Q: The target is electron transfer flavoprotein regulatory factor 1 from Stramenopiles.

Target sequence: MHPLVRDLYKRLLTVGKEYPQGLDWVKSKAKPWIMQNAALTDEVDIKKKVAEGRFWVREMQSVIKLKKYRTLKKRYY

Starting minibinder: SEEELEEILADGLKEDSGLGGFSFASQFEALEESGEPVRVSEDEFDFIAREREELARAAVADGLLSPEEARRRVESAKRMLDRFRAAQAAQ

Predicted structure:
């Protein structure tokens, strides 16, 4: 497995622990992506998929930020 | 797994406003599944809209989306937010 792909999968799981829908849901979305990358041998194609995966992490972090924002608000209601 | 992979990618890009499986639809479901019935305040709608705009700009900067495709995704997200706002108000 390419080092960048392994690092990204690990980050997806780490971020997924905080995801509102839960880690199992995140794994179900990440597994097809990891298998797709494992089949690639071309360095350029692998790096393109890694860039897409890093953007997915950004989307996940945005959802987590909203959840944290709502949690903080609830403390003062 | 060959045809299945293509279907998964097509579904993620075609039906959702996000990239792949982590779409605006998934974000919306996350809000609705957090325990008790969830009400979204106006400041939270603004938060979501701003985040979607920033994500679209990042996707264009990273070369993942064209400017036109990014604009369409931002518009789609705004329509979905308006639908949710209206449904919530009609309770």
């Amino acid at each position: 497995m390419h080092p960048l792909v392994r690092d990204l999968y690990k980050r997806l799981l780490t971020v997924g622990k905080e995801y509102p829908q839960g880690l199992d849901w995140v794994k179900s979305k990440a597994k097809p992506w990891i298998m797709q990358n494992a089949a690639l041998t071309d360095e350029v194609d692998i790096k393109k998929k890694v860039a897409e995966g890093r953007f997915w992490v950004r989307e996940m972090q945005s959802v987590i930020k909203l959840k944290k924002y709502r949690t903080l608000k609830k403390r003062y209601y | 797994s060959e045809e299945e992979l293509e279907e998964i990618l097509a579904d993620g890009l075609k039906e959702d406003s996000g990239l792949g499986g982590f779409s605006f639809a998934s974000q919306f479901e996350a809000l609705e599944e957090s325990g008790e019935p969830v009400r979204v305040s106006e400041d939270e709608f603004d938060f979501i809209a701003r985040e979607r705009e920033e994500l679209a700009r990042a996707a264009v900067a990273d070369g993942l989306l064209s400017p036109e495709e990014a604009r369409r995704r931002v518009e789609s997200a705004k329509r979905m937010l308006d639908r949710f706002r209206a449904a919530q108000a009609a309770q």

A: All structures and binding effects described here are computed predictions rather than measurements.

Q: Binder Leu19 rests against target Trp56, and Gly21 grazes target Trp25 and Lys29. What does Leu19Ile/Gly21Ala do?

A: Predicted binding is about the same, so the starting design remains the template. Ile19 adds target Trp33 and Glu52, and Ala21 grazes Trp56 and Glu59. The pose shifts and contacts with target Lys29 and Gln21 disappear, perhaps offsetting the gains.

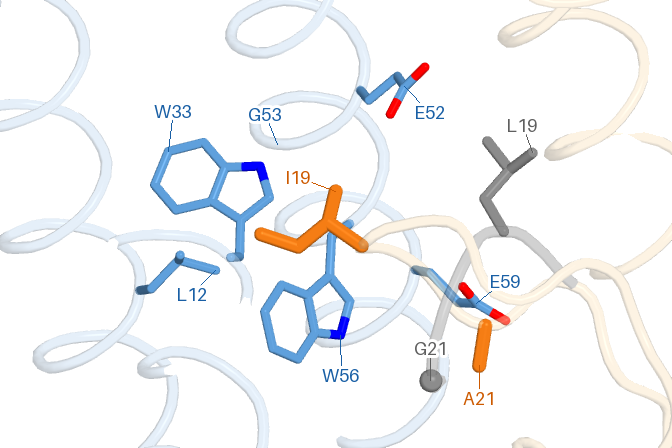
Leu19Ile/Gly21Ala, with the old binder overlaid on the new pose: old side chains gray, new ones orange, and target residues including Trp33, Glu52 and Trp56 blue. The close-ups each come from a single predicted structure, whose polar contacts are dashed; the text follows the consensus of the predictions, so the two can differ.

Q: And Gly18Arg/Val38Gln/Asp62Gln? Gly18 has no stable partner, Val38 brushes target Arg70, and Asp62 forms a salt bridge with target Arg58.

A: The modelled interface deteriorates, and no reliable pose emerges. Losing the charge that pairs with Arg58 is one possible cause.

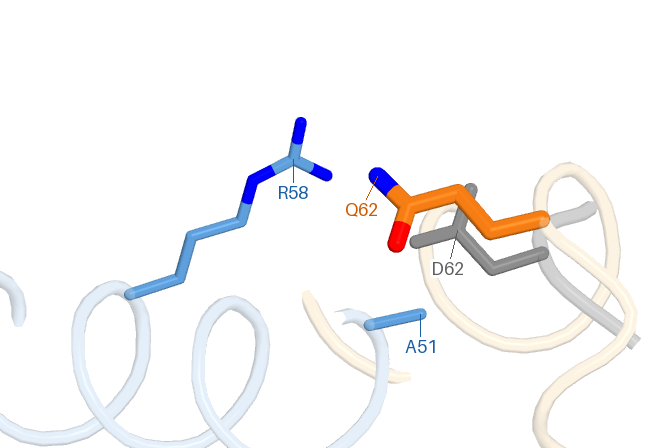
Asp62Gln with target Ala51 and Arg58.

Q: What about Gln27Leu/Leu55Ile? Gln27, in helix 2, touches target Val63, while Leu55, in helix 3, lies against target Phe55, Arg58 and Glu59.

A: This pair is predicted to boost binding and becomes the template. In a shifted pose, Leu27 reaches target Leu66 as well as Val63, and Ile55 keeps the same partners. Leucine plausibly suits that nonpolar patch better than an amide, though either change could contribute.

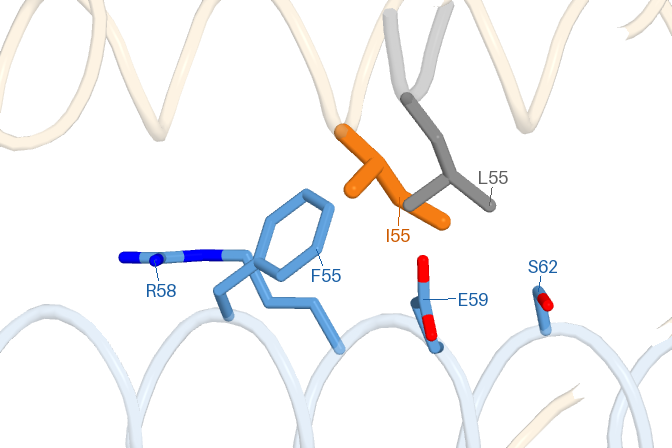
Leu55Ile with target Phe55, Arg58, Glu59 and Ser62.

Q: Glu29 grazes target Gln21, Ala30 touches target Pro20, and Arg52 pairs with target Glu59. How does Glu29Gln/Ala30Tyr/Arg52Lys fare?

A: The modelled interface improves, and all three changes carry forward. Tyr30 lies against target Pro20 and Gln21 and hydrogen-bonds to the Pro20 backbone. Lys52 keeps the salt bridge, while Gln29 has no lasting partner. The ring's added surface may help, but its effect is not isolated.

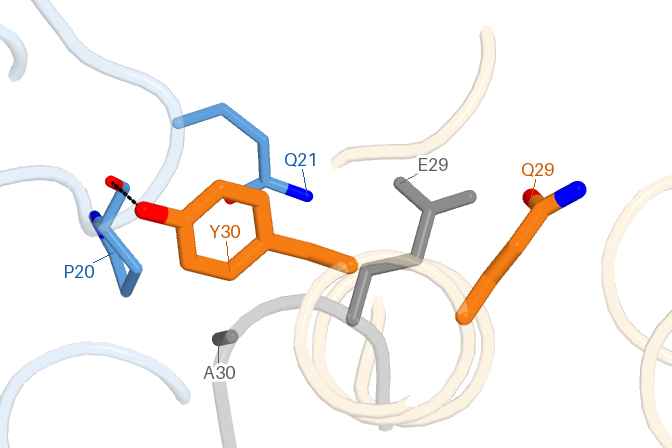
Ala30Tyr and Glu29Gln by target Pro20 and Gln21, with the old binder overlaid on the new pose.

Q: What happens with Ser26Asp/Val38Ser? Ser26, in helix 2, hydrogen-bonds to target Gln21, and loop residue Val38 now has no regular contact.

A: Predicted binding diminishes. Asp26 hydrogen-bonds to target Tyr19 and touches Trp25, while Ser38 stays unengaged. Binder Tyr30 loses its bond to target Pro20, so rearrangement around that loop may be the cost.

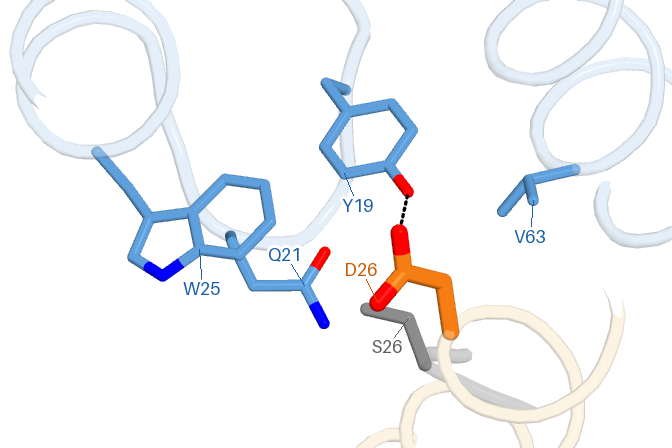
Ser26Asp with target Tyr19, Gln21 and Trp25.

Q: And Asp43Met/Asp62Met/Leu64Arg? Asp43 bonds with target Tyr69 and Lys73, Asp62 pairs with target Arg58, and Leu64 covers target Ala51, Glu52 and Phe55.

A: The modelled interface deteriorates sharply, with no dependable placement of the binder. Removing the salt bridges and adding a positive charge probably suits this basic surface poorly.

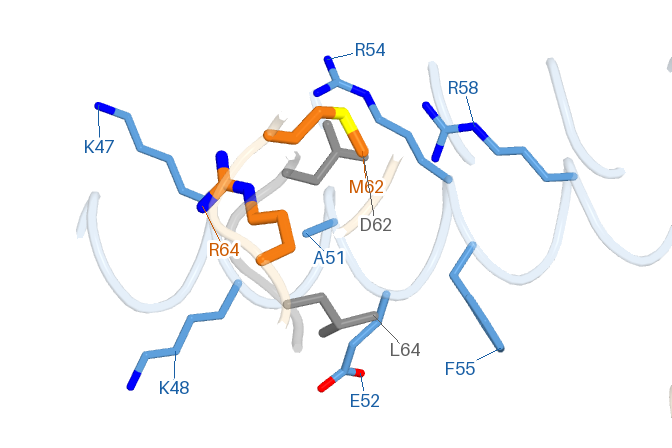
Leu64Arg and Asp62Met overlaid on the earlier pose, near target Ala51, Glu52, Phe55 and Arg58.

Q: Phe24 contacts target Ser62, Val63 and Leu66, Tyr30 bonds to target Pro20, and Glu51 engages target Ser62 and Lys65. What of Phe24Tyr/Tyr30Phe/Glu51Asp?

A: It is predicted to diminish binding greatly. Tyr24 only skims Val63, Phe30 keeps its packing without the hydrogen bond, and Asp51 retains its partners. A hydroxyl at position 24 may be hard to accommodate, though the three effects cannot be separated.

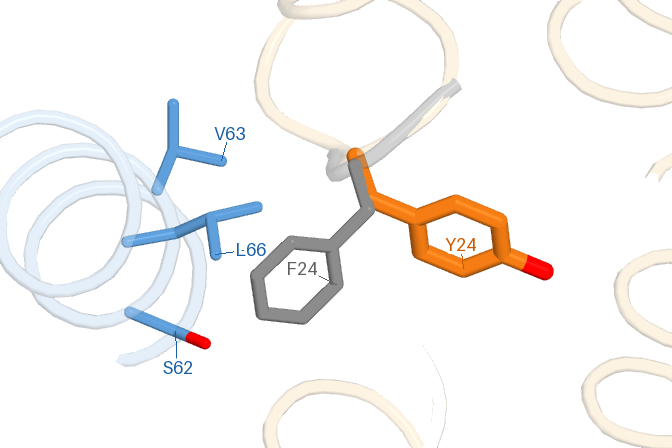
Phe24Tyr with target Ser62, Val63 and Leu66.

Q: How about Phe22Met/Phe47Lys/Leu64Thr? Phe22 nestles among target Tyr19, Trp25, Val26, Lys29, Trp56 and Met60. Phe47 meets target Lys65 and Leu66, and Leu64 the patch around target Phe55.

A: The modelled interface deteriorates badly. Met22 stays in the pocket but loses Trp56, Lys47 moves to target Tyr69, and Thr64 makes only faint contact. Thinner hydrophobic packing across these sites is the likely reason.

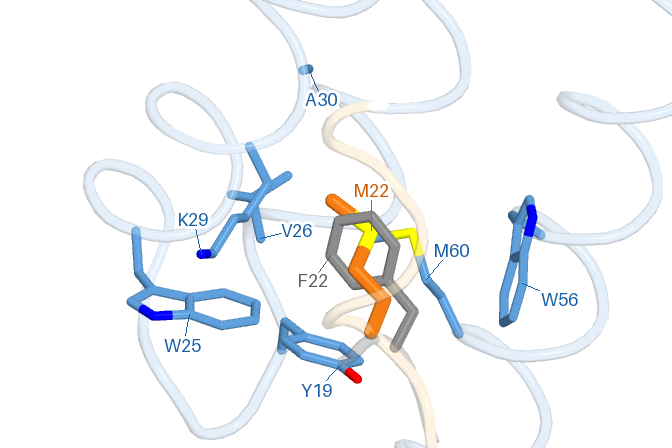
Phe22Met amid target Tyr19, Trp25, Val26, Trp56 and Met60.

Q: What does Tyr30Phe/Leu31Met/Lys52Asn do? Tyr30 bonds to target Pro20, Leu31 brushes target Lys67 and Arg70, and Lys52 pairs with target Glu59.

A: Predicted binding holds level, and the template stays. Phe30 touches target Gln21, Met31 grazes Arg70, and Asn52 disengages. Neither the tyrosine hydroxyl nor that salt bridge seems essential, although new contacts with target Phe55 may compensate.

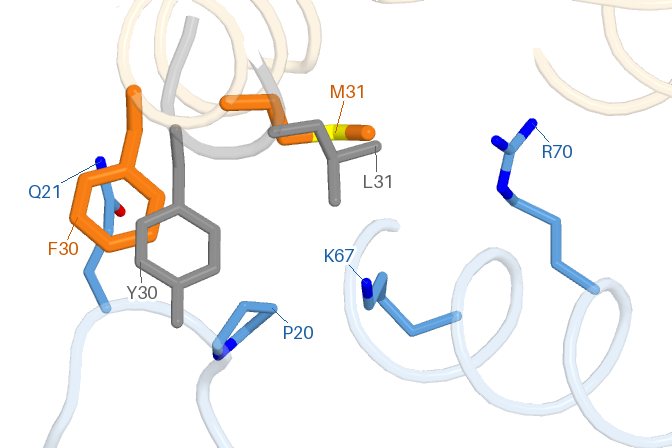
Tyr30Phe and Leu31Met with target Pro20, Gln21, Lys67 and Arg70.

Q: Gly21 has a backbone hydrogen bond with target Tyr19, and Ser26 bonds to target Gln21. What follows from Gly21Val/Ser26Asp?

A: The modelled interface is about as good as before, so neither change is kept. Val21 meets target Lys29 and Trp56, and Asp26 bonds to Tyr19 and Gln21. Lost contacts with target Val63 and Leu66 may cancel the added packing.

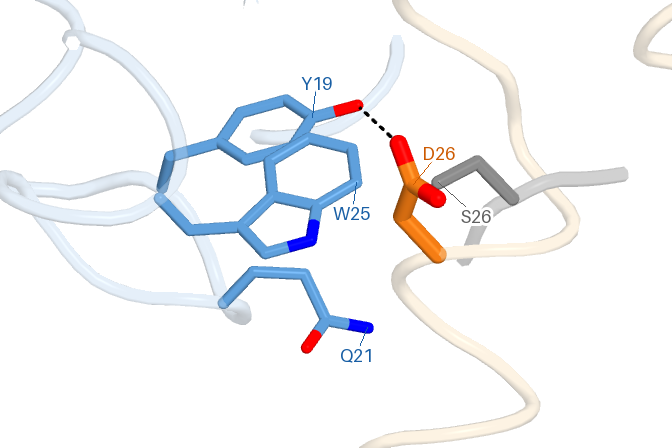
Ser26Asp beside target Tyr19, Gln21 and Trp25.

Q: And Ser23Thr/Tyr30Ala/Lys52Ser? Ser23 skims target Tyr19, Glu59 and Val63, Tyr30 covers target Pro20 and Gln21, and Lys52 pairs with Glu59.

A: Expected binding diminishes steeply. Ala30 keeps only Pro20, Ser52 loses the bridge, and Thr23 remains peripheral. Since an earlier variant tolerates losing that bridge, suspicion falls on the missing ring or on threonine's branching within helix 2.

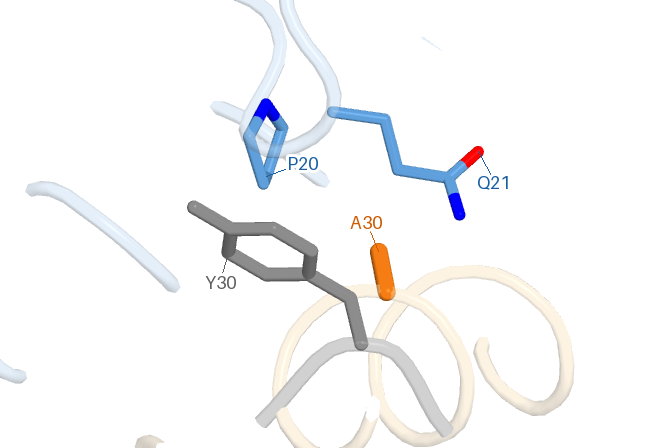
Tyr30Ala with target Pro20 and Gln21.

Q: Leu19 lies against target Trp33 and Trp56, Phe24 against target Ser62, Val63 and Leu66, and Lys52 bridges to target Glu59. How does Leu19Phe/Phe24Tyr/Lys52Arg compare?

A: The modelled interface deteriorates. Phe19 and Arg52 keep those partners, but Tyr24 makes no lasting contact, and binder Ser26 loses its bonds to target Gln21. Tyrosine at 24 again looks unfavorable, though it is not changed alone.

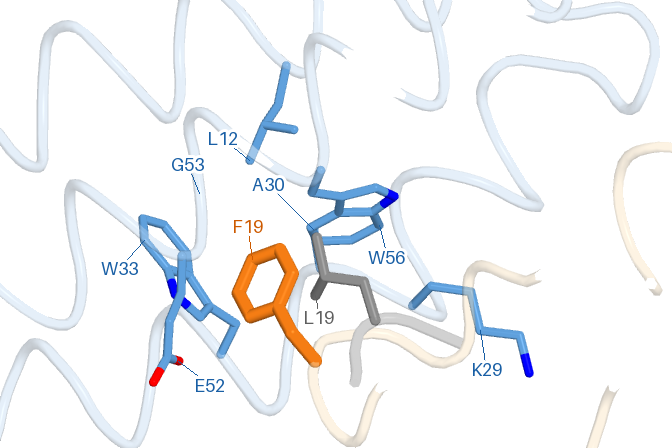
Leu19Phe with target residues including Trp33 and Trp56.

Q: What about Phe22Pro/Phe47Leu, where Phe22 fills the pocket by target Trp25 and Met60, and Phe47 touches target Lys65 and Leu66?

A: The pair is predicted to diminish binding. Pro22 merely brushes target Trp56, while Leu47 contacts target Leu66 and Tyr69. Proline probably leaves the pocket unfilled and, lacking a backbone amide hydrogen, may also disturb helix 2.

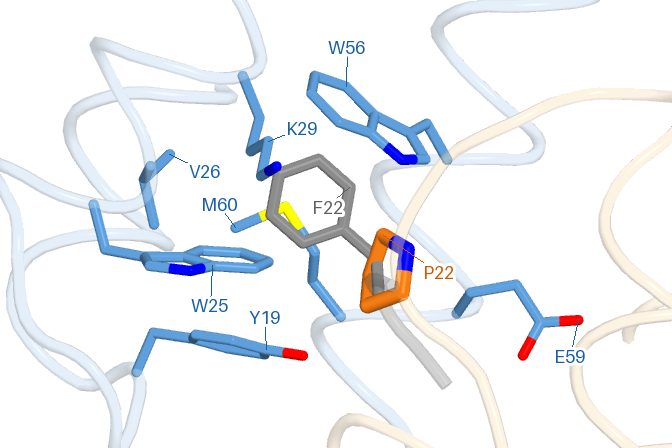
Phe22Pro with target Tyr19, Trp25, Trp56 and Met60.

Q: Ser26 bonds to target Gln21, Leu27 touches target Pro20, Val63 and Leu66, and Ile55 meets target Phe55, Arg58 and Glu59. What does Ser26Ala/Leu27Gln/Ile55Leu give?

A: A large deterioration of the modelled interface. Ala26 only grazes target Tyr19, Gln27 trades its packing for a hydrogen bond to target Ser62, and Leu55 keeps the same neighbors. This fits a nonpolar preference at 27, though losing serine's bonds may matter too.

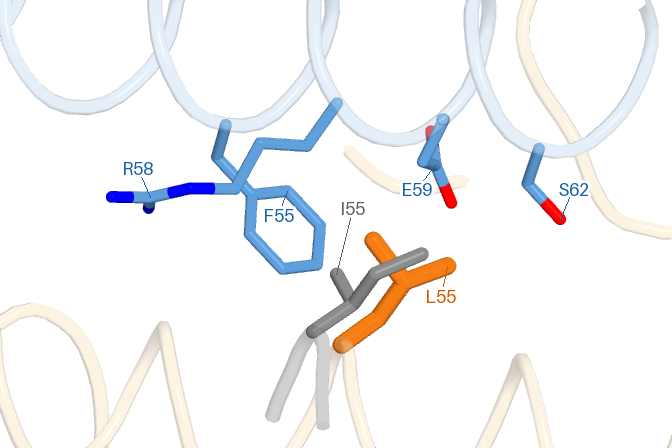
Ile55Leu with target Phe55, Arg58 and Glu59.

Q: And Gly21Val/Ser23Gly? Gly21 has its backbone bond with target Tyr19, and Ser23 lightly contacts target Tyr19, Glu59 and Val63.

A: Binding is predicted to diminish. Val21 exchanges the bond for packing against target Trp25 and Lys29, while Gly23 keeps the faint contacts. The contacts alone offer no clear explanation.

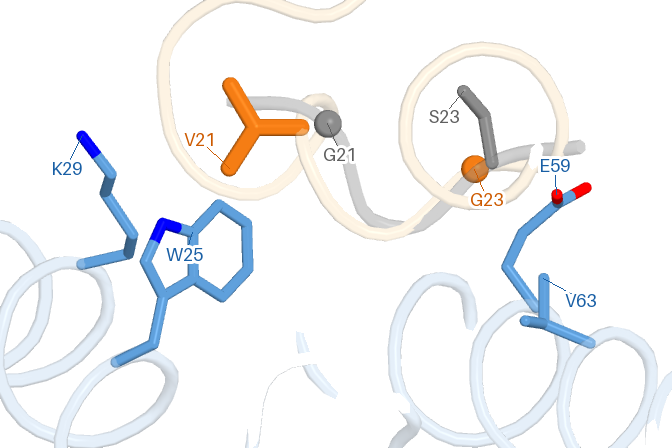
Gly21Val/Ser23Gly with target Trp25, Lys29, Glu59 and Val63.

Q: How does Phe22Pro/Val38Ser do? Phe22 occupies the pocket between target Trp25, Trp56 and Met60, while Val38 has no lasting contact.

A: The modelled interface deteriorates. Pro22 lies against target Trp33 and Trp56, with a backbone hydrogen bond to the latter, and Ser38 finds no partner. These contacts probably cannot replace the ring's fit in the pocket.

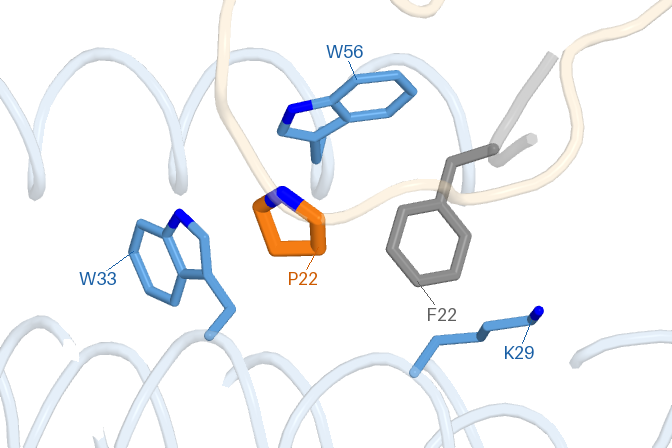
Phe22Pro with target Lys29, Trp33 and Trp56, the old binder overlaid on the new pose.

Q: What about Gly21Val/Ser23Gly/Val38Ser? Gly21 bonds to target Tyr19, Ser23 grazes target Tyr19, Glu59 and Val63, and Val38 has no stable partner.

A: The modelled interface improves, making this the template. Val21 again meets target Trp25 and Lys29, Gly23 skims target Trp56 and Glu59, and Ser38 brushes target Arg70. The pose shifts: binder Ser26 gains target Tyr19 and Trp25, while binder Phe24 leaves its patch.

Only Val38Ser separates this from Gly21Val/Ser23Gly, yet it also appears in unfavorable variants with Ser26Asp and Phe22Pro. Its benefit seems to depend on context, perhaps by letting the loop accommodate a new pose.

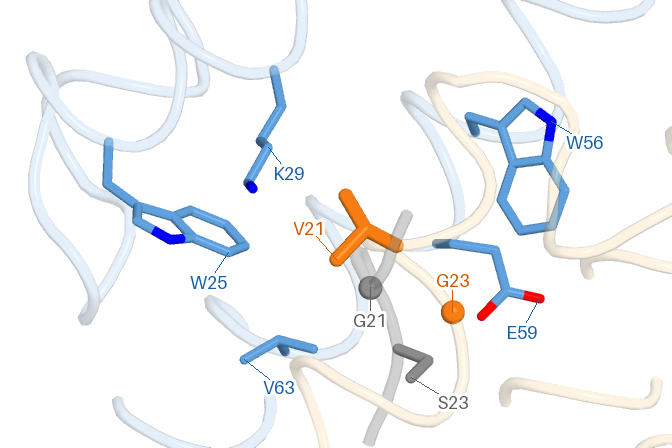
Gly21Val and Ser23Gly with target Trp25, Lys29, Trp56, Glu59 and Val63.

Q: Loop residue Glu15 touches target Trp56. Glu44, in helix 3, lies against target Leu66, Tyr69 and Arg70 and forms salt bridges with Arg70 and Lys73. What does Glu15Asp/Glu44Asp do?

A: It is predicted to diminish binding severely. The pose shifts, Asp15 only grazes Trp56, and Asp44 keeps the bridges but loses Leu66 and Tyr69. Charge is unchanged, so the shorter reach of aspartate is the likely cost.

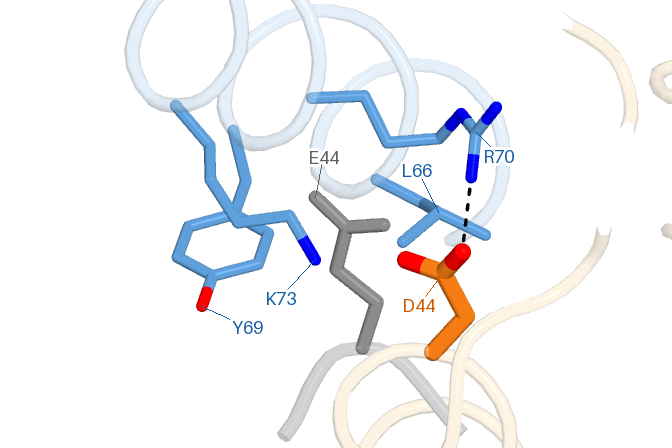
Glu44Asp with target Leu66, Tyr69, Arg70 and Lys73.

Q: And Ile48Lys/Arg73Lys? Ile48, in helix 3, rests on target Leu66, and Arg73, in helix 4, on target Phe55.

A: The modelled interface deteriorates greatly. Binder Lys48 swaps its packing for a hydrogen bond to target Ser62, while binder Lys73 still touches Phe55. Placing a charge beside nonpolar Leu66 is a plausible cause, though neither change is isolated.

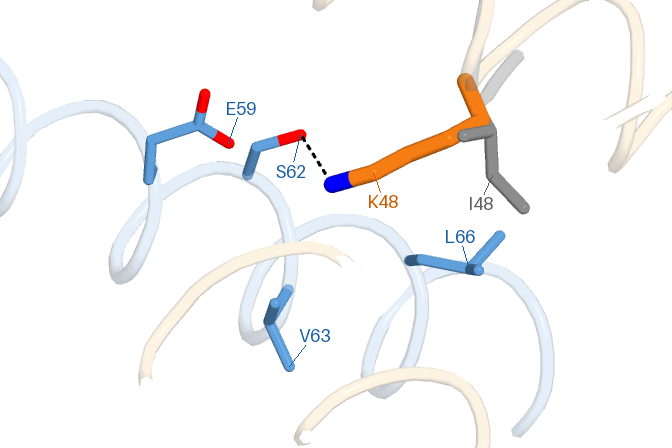
Ile48Lys with target Glu59, Ser62, Val63 and Leu66.

Q: Which design comes out best overall?

A: The one carrying Gly21Val/Ser23Gly/Gln27Leu/Glu29Gln/Ala30Tyr/Val38Ser/Arg52Lys/Leu55Ile. It is predicted to bind far better than the start, with a confidently modelled interface.

Final sequence: SEEELEEILADGLKEDSGLGVFGFASLFQYLEESGEPSRVSEDEFDFIAREKEEIARAAVADGLLSPEEARRRVESAKRMLDRFRAAQAAQ

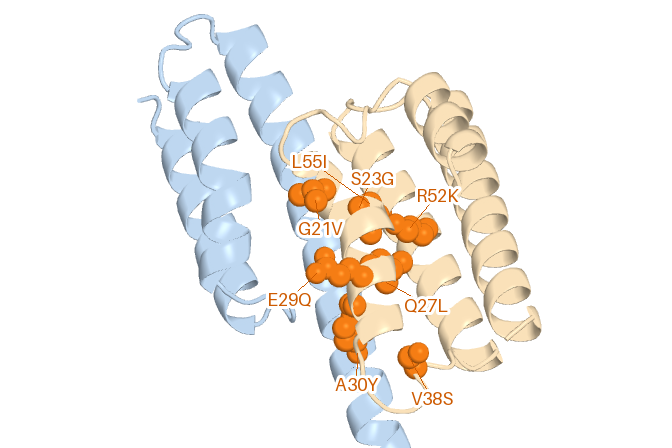
The final complex, target pale blue and binder pale orange, with side chains that differ from the start as orange spheres.

Q: What does this target want from a binder?

A: The predictions favor hydrophobic packing from helices 2 and 3, flanked by acidic side chains, though most preferences are inferred from combined changes. On helix 2, that means Leu19 against target Trp33 and Trp56, Phe22 in the pocket by target Trp25 and Met60, a small hydrogen-bonding residue at 26, leucine at 27 against target Val63, and an aromatic ring at 30 by target Pro20. Val21 and Gly23 help only alongside Ser38.

On helix 3 and the following loop, they favor nonpolar Phe47 and Ile48 over target Leu66, and Ile55 and Leu64 around target Phe55. Binder Asp43, Glu44, Glu51 and Asp62 complement target Lys73, Arg70, Lys65 and Arg58. The changes to avoid are removing or shortening those acids, putting lysine or other polar residues into the hydrophobic contacts, adding a hydroxyl to Phe24, and giving up the ring at 22 or 30.